The starting design was an antibody Fv modelled against a phage tail assembly protein from Providencia. All structures here were computed, and effects on binding were judged in silico rather than measured.

Target sequence: MAEVIKLEQPIKLESGQEVDEITITDTMKQAGALRGLKMYDVMMSDVDSLFKLLPRVTSPRLSERDLMQLPPYVFHELAKGVAVFLVPPSQVEMTTELEE

Starting design: VH: QVQLVQSGAEVRKPGASVKVSCKASGDSFRLAITSWVRQAPGQGLEWMGGIILILDTINYAQAFQGRVTITANESTSTAYMELSSLRSEDTAIYYCARIRFFLLENNYWGAGTLVTVSS VL: DIQMTQSPSTLSASIGDRVTITCRASEGISYNLAWYQQKPGKAPKLLIYKAYLLKSGAPSRFSGSGSGTDFTLTISSLQPDDFATYYCQQLKSEKHTFGGGTKLEIK

This is the structural model for those sequences.
Amino acid sequence: MAEVIKLEQPIKLESGQEVDEITITDTMKQAGALRGLKMYDVMMSDVDSLFKLLPRVTSPRLSERDLMQLPPYVFHELAKGVAVFLVPPSQVEMTTELEE
Amino acid sequence: QVQLVQSGAEVRKPGASVKVSCKASGDSFRLAITSWVRQAPGQGLEWMGGIILILDTINYAQAFQGRVTITANESTSTAYMELSSLRSEDTAIYYCARIRFFLLENNYWGAGTLVTVSS
Amino acid sequence: DIQMTQSPSTLSASIGDRVTITCRASEGISYNLAWYQQKPGKAPKLLIYKAYLLKSGAPSRFSGSGSGTDFTLTISSLQPDDFATYYCQQLKSEKHTFGGGTKLEIK
């Protein structure tokens, strides 16, 4: 199931596209999405690991330049969205951003 | 909210072992890193080891390798730390601490368990 | 294991001072660093996570900066409640080593 991250303020991508949401796609469910990465690093929101992962799994695709220019809160929300795919749905539902 | 309740103070003789418990309440036990950290009188914080159930890993600081054993019981949401071959320099307050994956500011500590090792 | 070197070990300062505490990692840890405040007889409390994110409810006079190997905790205007011991901790590896601590004392 895709995970949609809605933004408080629109951002402008390197392509010129202005977006108010970014989707973490079902590519995240494929073992190949994490190639070269450690699960621990991804679950701890390691910046270097997320720079490699997010271009593989975002729609619209976030380039490296897009990632370098993201507001910190957006990057944090994307990390949380990725993490949703890495645990069983029942455990994630108890602890999602909805409880914030 | 997460609450970490640790077992009570212990007194032991050199050469003995001690086992401290840390019961978590309030959220998913599997989605947290549970660490054991000690602090000798007047000293700094020393990370001893940690358990990550969702990743099926247990790690120990090199200084404690072979003397510390960390376990957990998911059904009771309780982590345990056992330190063997106790010495007087093991006298310290032993904390459990918990960091929640995906909510990294959810970083909670128990009140600590005083372990006194004396002849 | 990743070693964390924290300085100074003791710092004397007056209310209103700007205070800076540093932490250096023995290898690159990106932004995977936390800062804690500990008062006597109490467990440590998280102040800063991911090197620069302030924990909800912590005073805005605290800020964190740095990445890689060199990190700084800053208190912009020291208050009476800030006299405590401060620790950094790396979370890059699964072995979560602490710095040696900085005791902040009233001058």
């Amino acid at each position: 199931m895709a995970e949609v991250i809605k933004l408080e303020q629109p951002i402008k991508l390197e392509s010129g596209q202005e977006v108010d949401e970014i989707t973490i796609t079902d590519t995240m469910k494929q073992a190949g999405a994490l190639r070269g990465l450690k699960m621990y690093d991804v679950m701890m929101s390691d910046v270097d690991s997320l720079f490699k992962l997010l271009p593989r799994v975002t729609s619209p695709r976030l380039s490296e330049r897009d990632l370098m220019q993201l507001p910190p809160y957006v990057f944090h929300e994307l990390a949380k969205g990725v993490a949703v795919f890495l645990v069983p749905p029942s455990q994630v539902e108890m602890t999602t951003e909805l409880e914030e | 909210q997460v609450q970490l309740v640790q077992s009570g103070a212990e007194v032991r003789k050199p050469g003995a072992s001690v086992k401290v418990s840390c019961k978590a309440s309030g959220d998913s036990f599997r989605l947290a890193i549970t660490s054991w950290v000690r602090q000798a009188p007047g000293q700094g914080l020393e990370w001893m080891g940690g358990i990550i159930l969702i990743l099926d890993t247990i790690n120990y600081a090199q200084a404690f390798q072979g003397r510390v054993t960390i376990t957990a019981n998911e059904s009771t949401s309780t982590a345990y730390m056992e330190l063997s071959s106790l010495r007087s320099e093991d006298t310290a307050i032993y904390y459990c601490a918990r960091i929640r994956f995906f909510l990294l500011e959810n970083n909670y500590w128990g009140a600590g368990t005083l372990v006194t090792v004396s002849s | 294991d990743i070693q964390m070197t924290q300085s100074p070990s003791t710092l004397s300062a007056s209310i209103g001072d700007r205070v800076t505490i540093t932490c250096r990692a023995s290898e690159g840890i990106s932004y995977n660093l936390a800062w804690y405040q500990q008062k006597p007889g109490k467990a440590p409390k998280l102040l800063i996570y991911k090197a620069y994110l302030l924990k909800s409810g912590a005073p805005s006079r605290f800020s964190g900066s740095g990445s890689g190997t060199d990190f700084t905790l800053t208190i912009s205007s020291l208050q009476p409640d800030d006299f405590a011991t401060y620790y950094c901790q790396q979370l890059k590896s699964e072995k979560h080593t602490f710095g040696g601590g900085t005791k902040l004392e009233i001058k």

Binder residues are marked VH or VL and numbered sequentially along each chain; unmarked residues are the target's. Hydrophobic VH loops covered the helix bearing Tyr40, Met43 and Met44 and reached Ala83 and Val87. VL hydrogen-bonded to Tyr40 and Asp46, and VL Lys92 formed salt bridges with Asp41 and Asp46.

## Variant 1

VH F101L came with VL Y52S, S93T and K95R. VH Phe101 had packed against Met43 and Met44, VL Tyr52 had grazed Pro72, VL Ser93 had hydrogen-bonded to Tyr40 through its backbone, and VL Lys95 had no stable partner. Per the model, the set probably left affinity unchanged. The leucine and threonine preserved the old contacts, while the serine and arginine made none. VL Lys92 lost its bridge to Asp41 at no evident net cost.

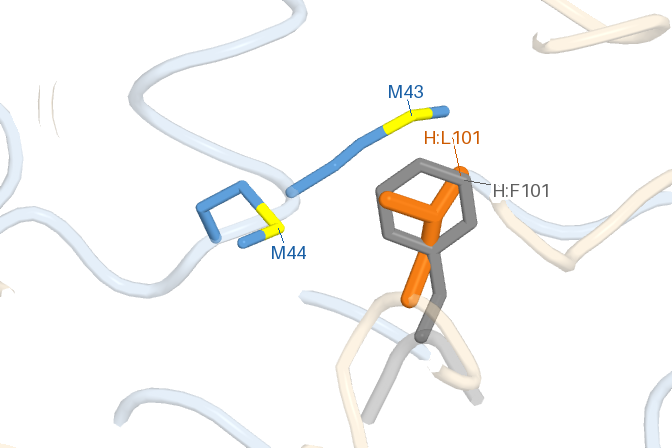
VH F101L beside Met43 and Met44, with the old side chain gray, the new one orange and target residues blue. Throughout, dashed lines are the polar contacts of just the one model drawn; only those that persist from model to model count as bonds in the text.

## Variant 2

VH L104M replaced a leucine lying against Met44. Predicted affinity seemed the same as that of the running best, still the starting design. The methionine found no lasting contact, suggesting that this packing contributed little.

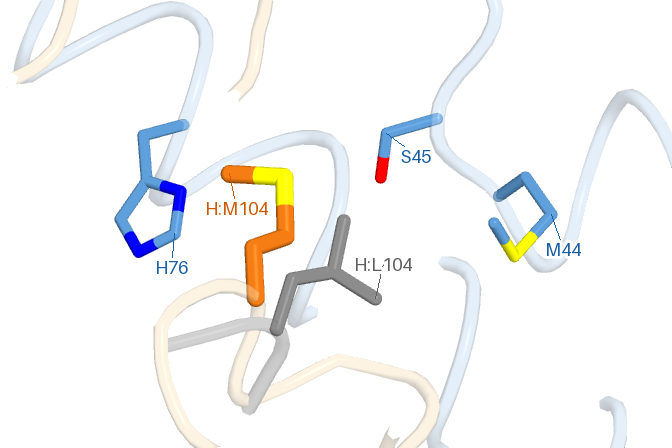
VH L104M with Met44, Ser45 and His76.

## Variant 3

VL Y52V removed the ring that brushed Pro72. Judged against the running best, the modelled hold was neither firmer nor looser. Valine made no stable contact, so the ring appeared dispensable.

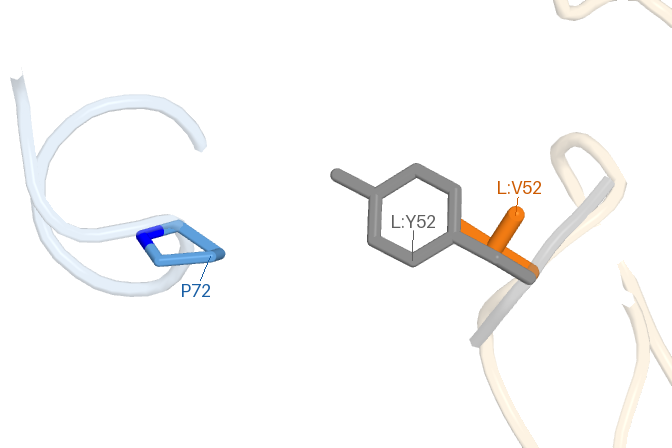
VL Y52V with Pro72.

## Variant 4

VH L104V joined VL S30L and Y52K. The old residues had, respectively, packed against Met44, skimmed Asp46 through Asp48, and grazed Pro72. In predicted binding, the combination was inferior to the running best. The valine kept Met44, the lysine had no partner, and VL Leu30 met Asp48, while VL Tyr31 lost Val47. A hydrophobic side chain beside a carboxylate may have been unfavorable, but no replacement was isolated.

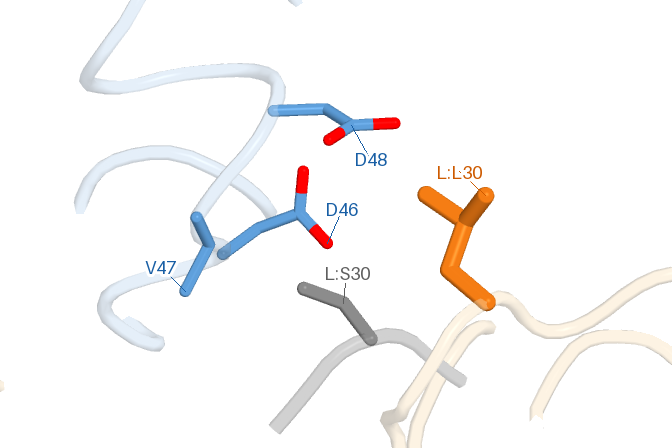
VL S30L with Asp46, Val47 and Asp48.

## Variant 5

VL Y31V, K92N and E94I replaced a tyrosine resting on Val47, the lysine bridging Asp41 and Asp46, and a glutamate lying against Tyr40. The interface was predicted to bind far worse. The isoleucine retained Tyr40, but the valine lost Val47 and the asparagine formed no salt bridge. VL Asn32 also lost its hydrogen bond to Asp46. Stripping partners from the acidic patch was a plausible cause.

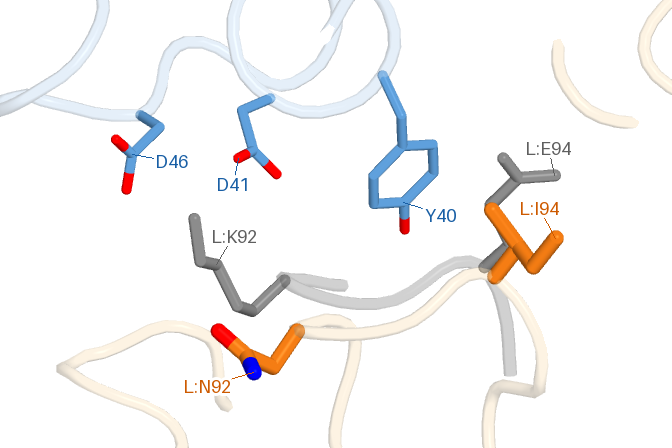
VL K92N and E94I with Tyr40, Asp41 and Asp46.

## Variant 6

VH R100K changed an arginine that packed against and hydrogen-bonded to Thr95. According to the model, this probably did not alter affinity. Lysine instead formed a salt bridge with Glu97, apparently an even trade.

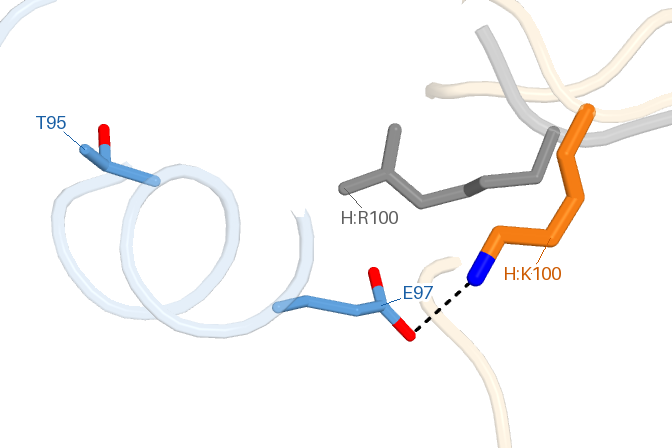
VH R100K with Thr95 and Glu97.

## Variant 7

VH I33V and F101P accompanied VL Y52S and S93T. Both old VH residues had covered Met44, the phenylalanine also Met43; VL Tyr52 had brushed Pro72 and the VL Ser93 backbone had bonded to Tyr40. Computed affinity appeared to match the running best. The smaller VH side chains largely withdrew from Met44, though proline kept Met43 and the Tyr40 bond survived. New packing between VH Phe102 and Val42 may have compensated.

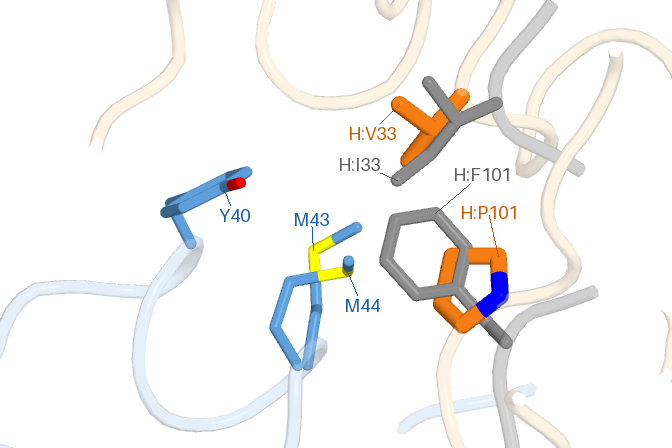
VH F101P and I33V with Tyr40, Met43 and Met44.

## Variant 8

VL H96W enlarged a residue hydrogen-bonded to Tyr40. The predicted grip was no tighter or weaker than that of the running best. Tryptophan, which also offers a ring NH, kept the bond, probably explaining the tolerance.

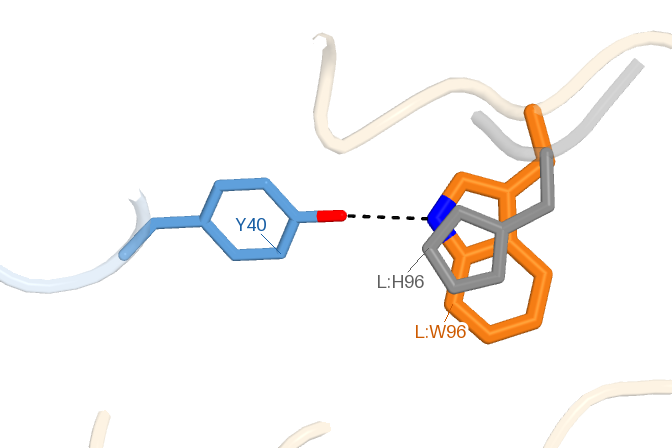
VL H96W with Tyr40.

## Variant 9

VH L31I and F102E were combined with VL S93T. VH Leu31 had contacted Val87 and Gln91, VH Phe102 had covered Met43, Ala83 and Val87, and VL Ser93 had bonded to Tyr40. For modelled binding, the variant was on par with the running best. Isoleucine kept only Val87, glutamate only Ala83, and threonine the backbone bond. The contacts did not explain why a charge on this hydrophobic surface was tolerated.

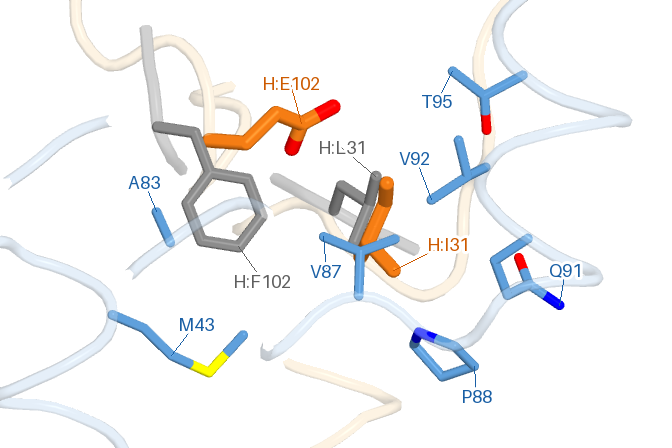
VH F102E and L31I with Met43, Ala83, Val87 and Gln91.

## Variant 10

VL K92Y alone replaced the lysine paired with Asp41 and Asp46. The resulting interface was expected to bind worse. Tyrosine only grazed those aspartates and Tyr40. This single change suggested that the site needed positive charge, which an aromatic ring could not supply.

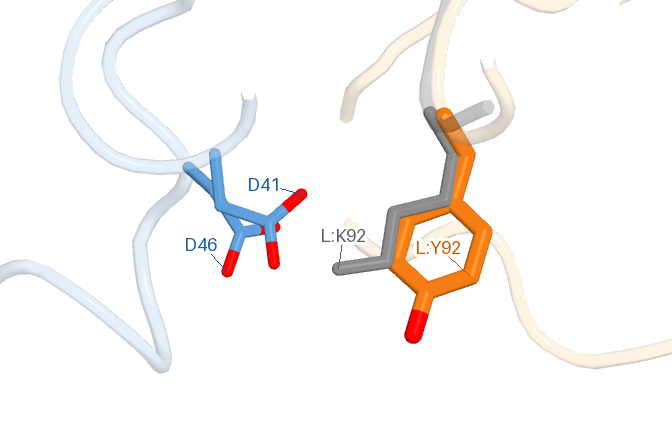
VL K92Y with Asp41 and Asp46.

## Variant 11

VH L31V, F101L and N106R came with VL S93T. VH Leu31 had touched Val87 and Gln91, VH Phe101 Met43 and Met44, and VL Ser93 Tyr40; VH Asn106 had no steady partner. Per the model, the set probably boosted affinity, and it became the running best. The conservative replacements preserved their contacts, while VH Arg106 hydrogen-bonded to the Met94 backbone. Its longer reach may have helped, though it was never tested alone.

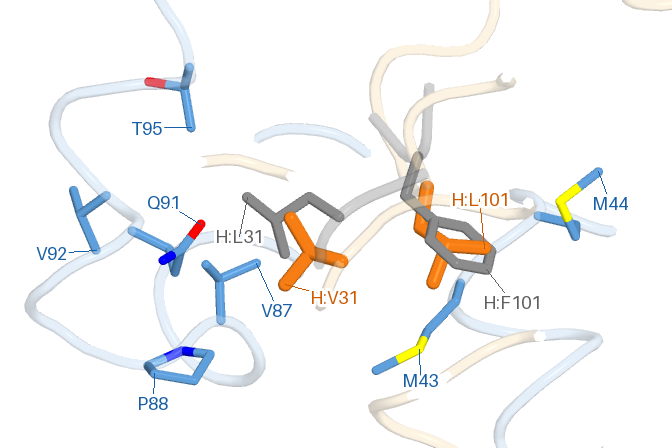
VH L31V and F101L with Met43, Met44, Val87 and Gln91.

## Variant 12

VH V31L and R106N, both reversions, joined VH I33V and F102L. VH Val31 had contacted Val87 and Gln91, VH Arg106 Met94, and VH Ile33 Met44. VH Phe102 had covered Met43, Ala83, Leu86 and Val87, with a backbone hydrogen bond to Met43. Predicted affinity seemed lower than that of the running best. VH Leu102 kept that bond but lost Leu86 and Val87, and the other positions retained glancing contacts at most. The cost was plausibly shared.

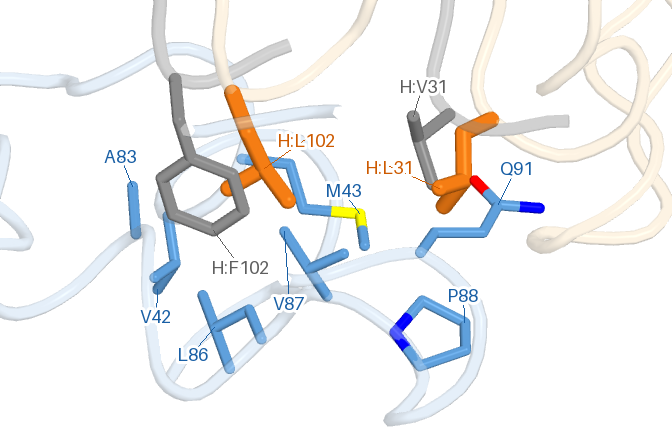
VH F102L and V31L with Met43, Ala83, Leu86, Val87 and Gln91.

## Variant 13

VH L103F accompanied VL N32L and K92N. VH Leu103 had rested on Lys80, and both VL residues had bonded to Asp46. Against the running best, the modelled hold was looser. Phenylalanine kept Lys80, but Asp46 lost its salt bridge and faced a leucine unable to hydrogen-bond. A new bond from VL Ser30 to Asp46 apparently could not compensate.

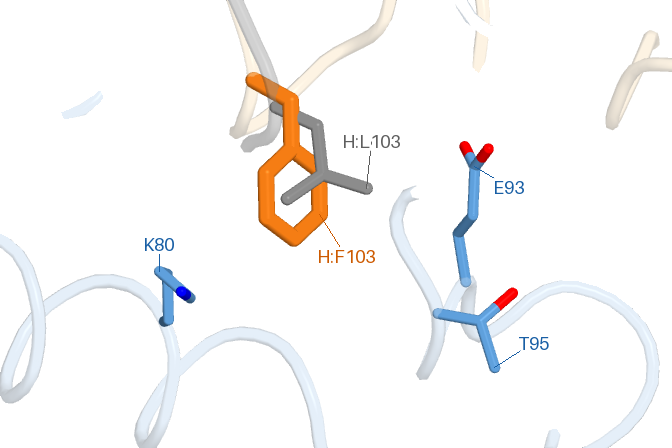
VH L103F with Lys80, Glu93 and Thr95.

## Variant 14

VH S28D and F102L came with VL N32V. VH Ser28 had grazed Gln91, VH Phe102 had spanned Met43, Ala83, Leu86 and Val87, and VL Asn32 had hydrogen-bonded to Asp46. In predicted binding, the variant was far inferior to the running best. Aspartate found no partner, leucine again lost Leu86 and Val87, and valine hardly reached Asp46. VL Lys50 also lost its bond to the Met44 backbone. Weakening polar and hydrophobic contacts together probably compounded the damage.

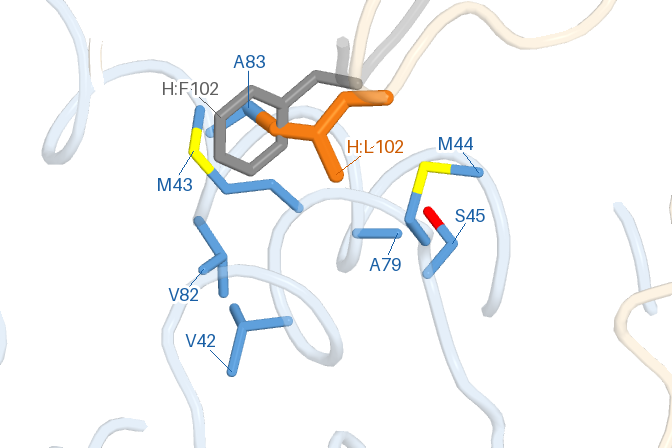
VH F102L with Val42, Met43, Val82 and Ala83.

## Variant 15

VH S28R, A32G and L103W replaced a serine brushing Gln91, an alanine without steady contact, and the leucine on Lys80. The interface was predicted to bind better, making this the running best. VH Arg28 packed against Gln91, hydrogen-bonded to the Val92 backbone and paired with Glu97. VH Trp103 spread across Lys80, Ala83, Val92 and Glu93, while the glycine made no contact. The added charge and broad ring both plausibly suited the acidic C-terminal stretch, but their effects were not separated.

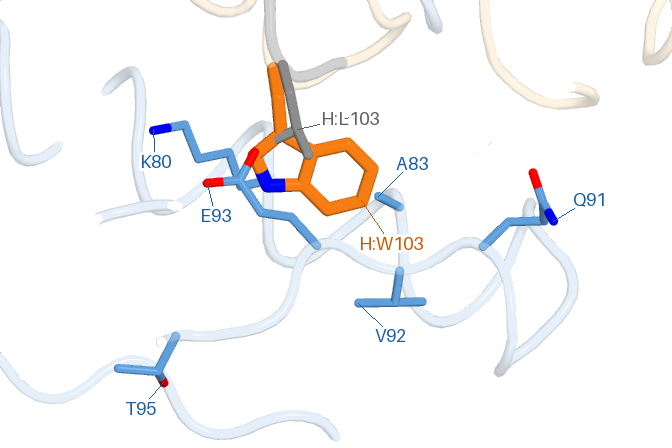
VH L103W with Lys80, Ala83, Val92 and Glu93.

## Variant 16

VL Y52S was tested alone, on a tyrosine now packed against Pro72. According to the model, it probably raised affinity, and it was carried forward. Serine barely reached Pro72, but VL Leu53 settled there and VL Lys50 met His76. Removing the ring may have let these neighbors approach. Earlier variants with serine or valine here had shown no gain, so the benefit possibly depended on the intervening changes.

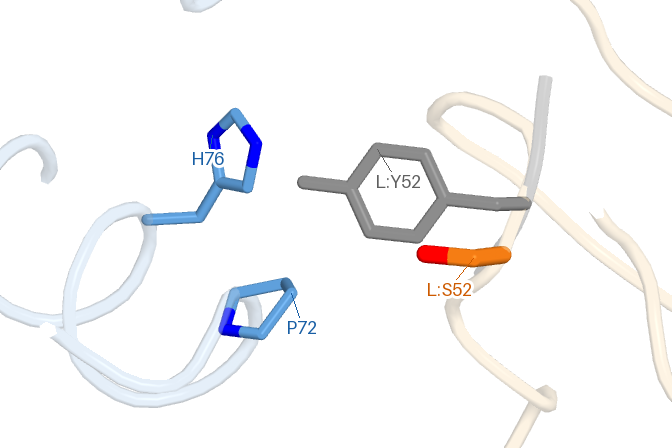
VL Y52S with Pro72 and His76.

## The final design

Variant 16 was the overall best, with a confidently modelled interface and far better predicted binding than the start. It carried VH S28R, L31V, A32G, F101L, L103W and N106R, plus VL Y52S and S93T.

Final design: VH: QVQLVQSGAEVRKPGASVKVSCKASGDRFRVGITSWVRQAPGQGLEWMGGIILILDTINYAQAFQGRVTITANESTSTAYMELSSLRSEDTAIYYCARIRLFWLERNYWGAGTLVTVSS VL: DIQMTQSPSTLSASIGDRVTITCRASEGISYNLAWYQQKPGKAPKLLIYKASLLKSGAPSRFSGSGSGTDFTLTISSLQPDDFATYYCQQLKTEKHTFGGGTKLEIK

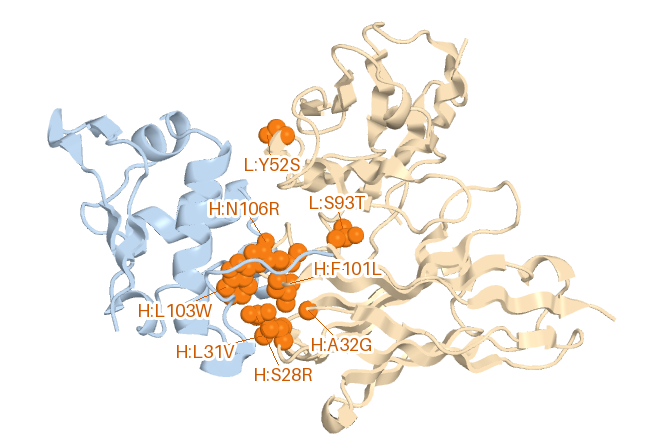
The final complex, with the target pale blue, the binder pale orange and changed side chains as orange spheres.

## What the predictions favored

The predictions favored hydrophobic cover for Tyr40, Met43 and Met44, supplied by VH Ile33, Ile52, Ile54, Leu55 and Leu101. Aromatic rings at VH 102 and 103 extended it toward Ala83, Val87 and Val92, although one variant tolerated glutamate at VH 102. Tyr40 also took hydrogen bonds from the VL backbone and a ring at VL 96.

The clearest preference was positive charge at VL 92 facing Asp46, supported by a hydrogen-bonding VL Asn32. Basic residues also appeared to suit the acidic tail: VH Arg100 and Arg106 finally paired with Glu93, though the VH Arg28 contacts did not persist. A small serine suited VL 52 in the final context. The changes to avoid were neutralizing VL 92 and, on evidence from combined replacements only, putting aliphatic residues at VL 30 or 32 or leucine at VH 102.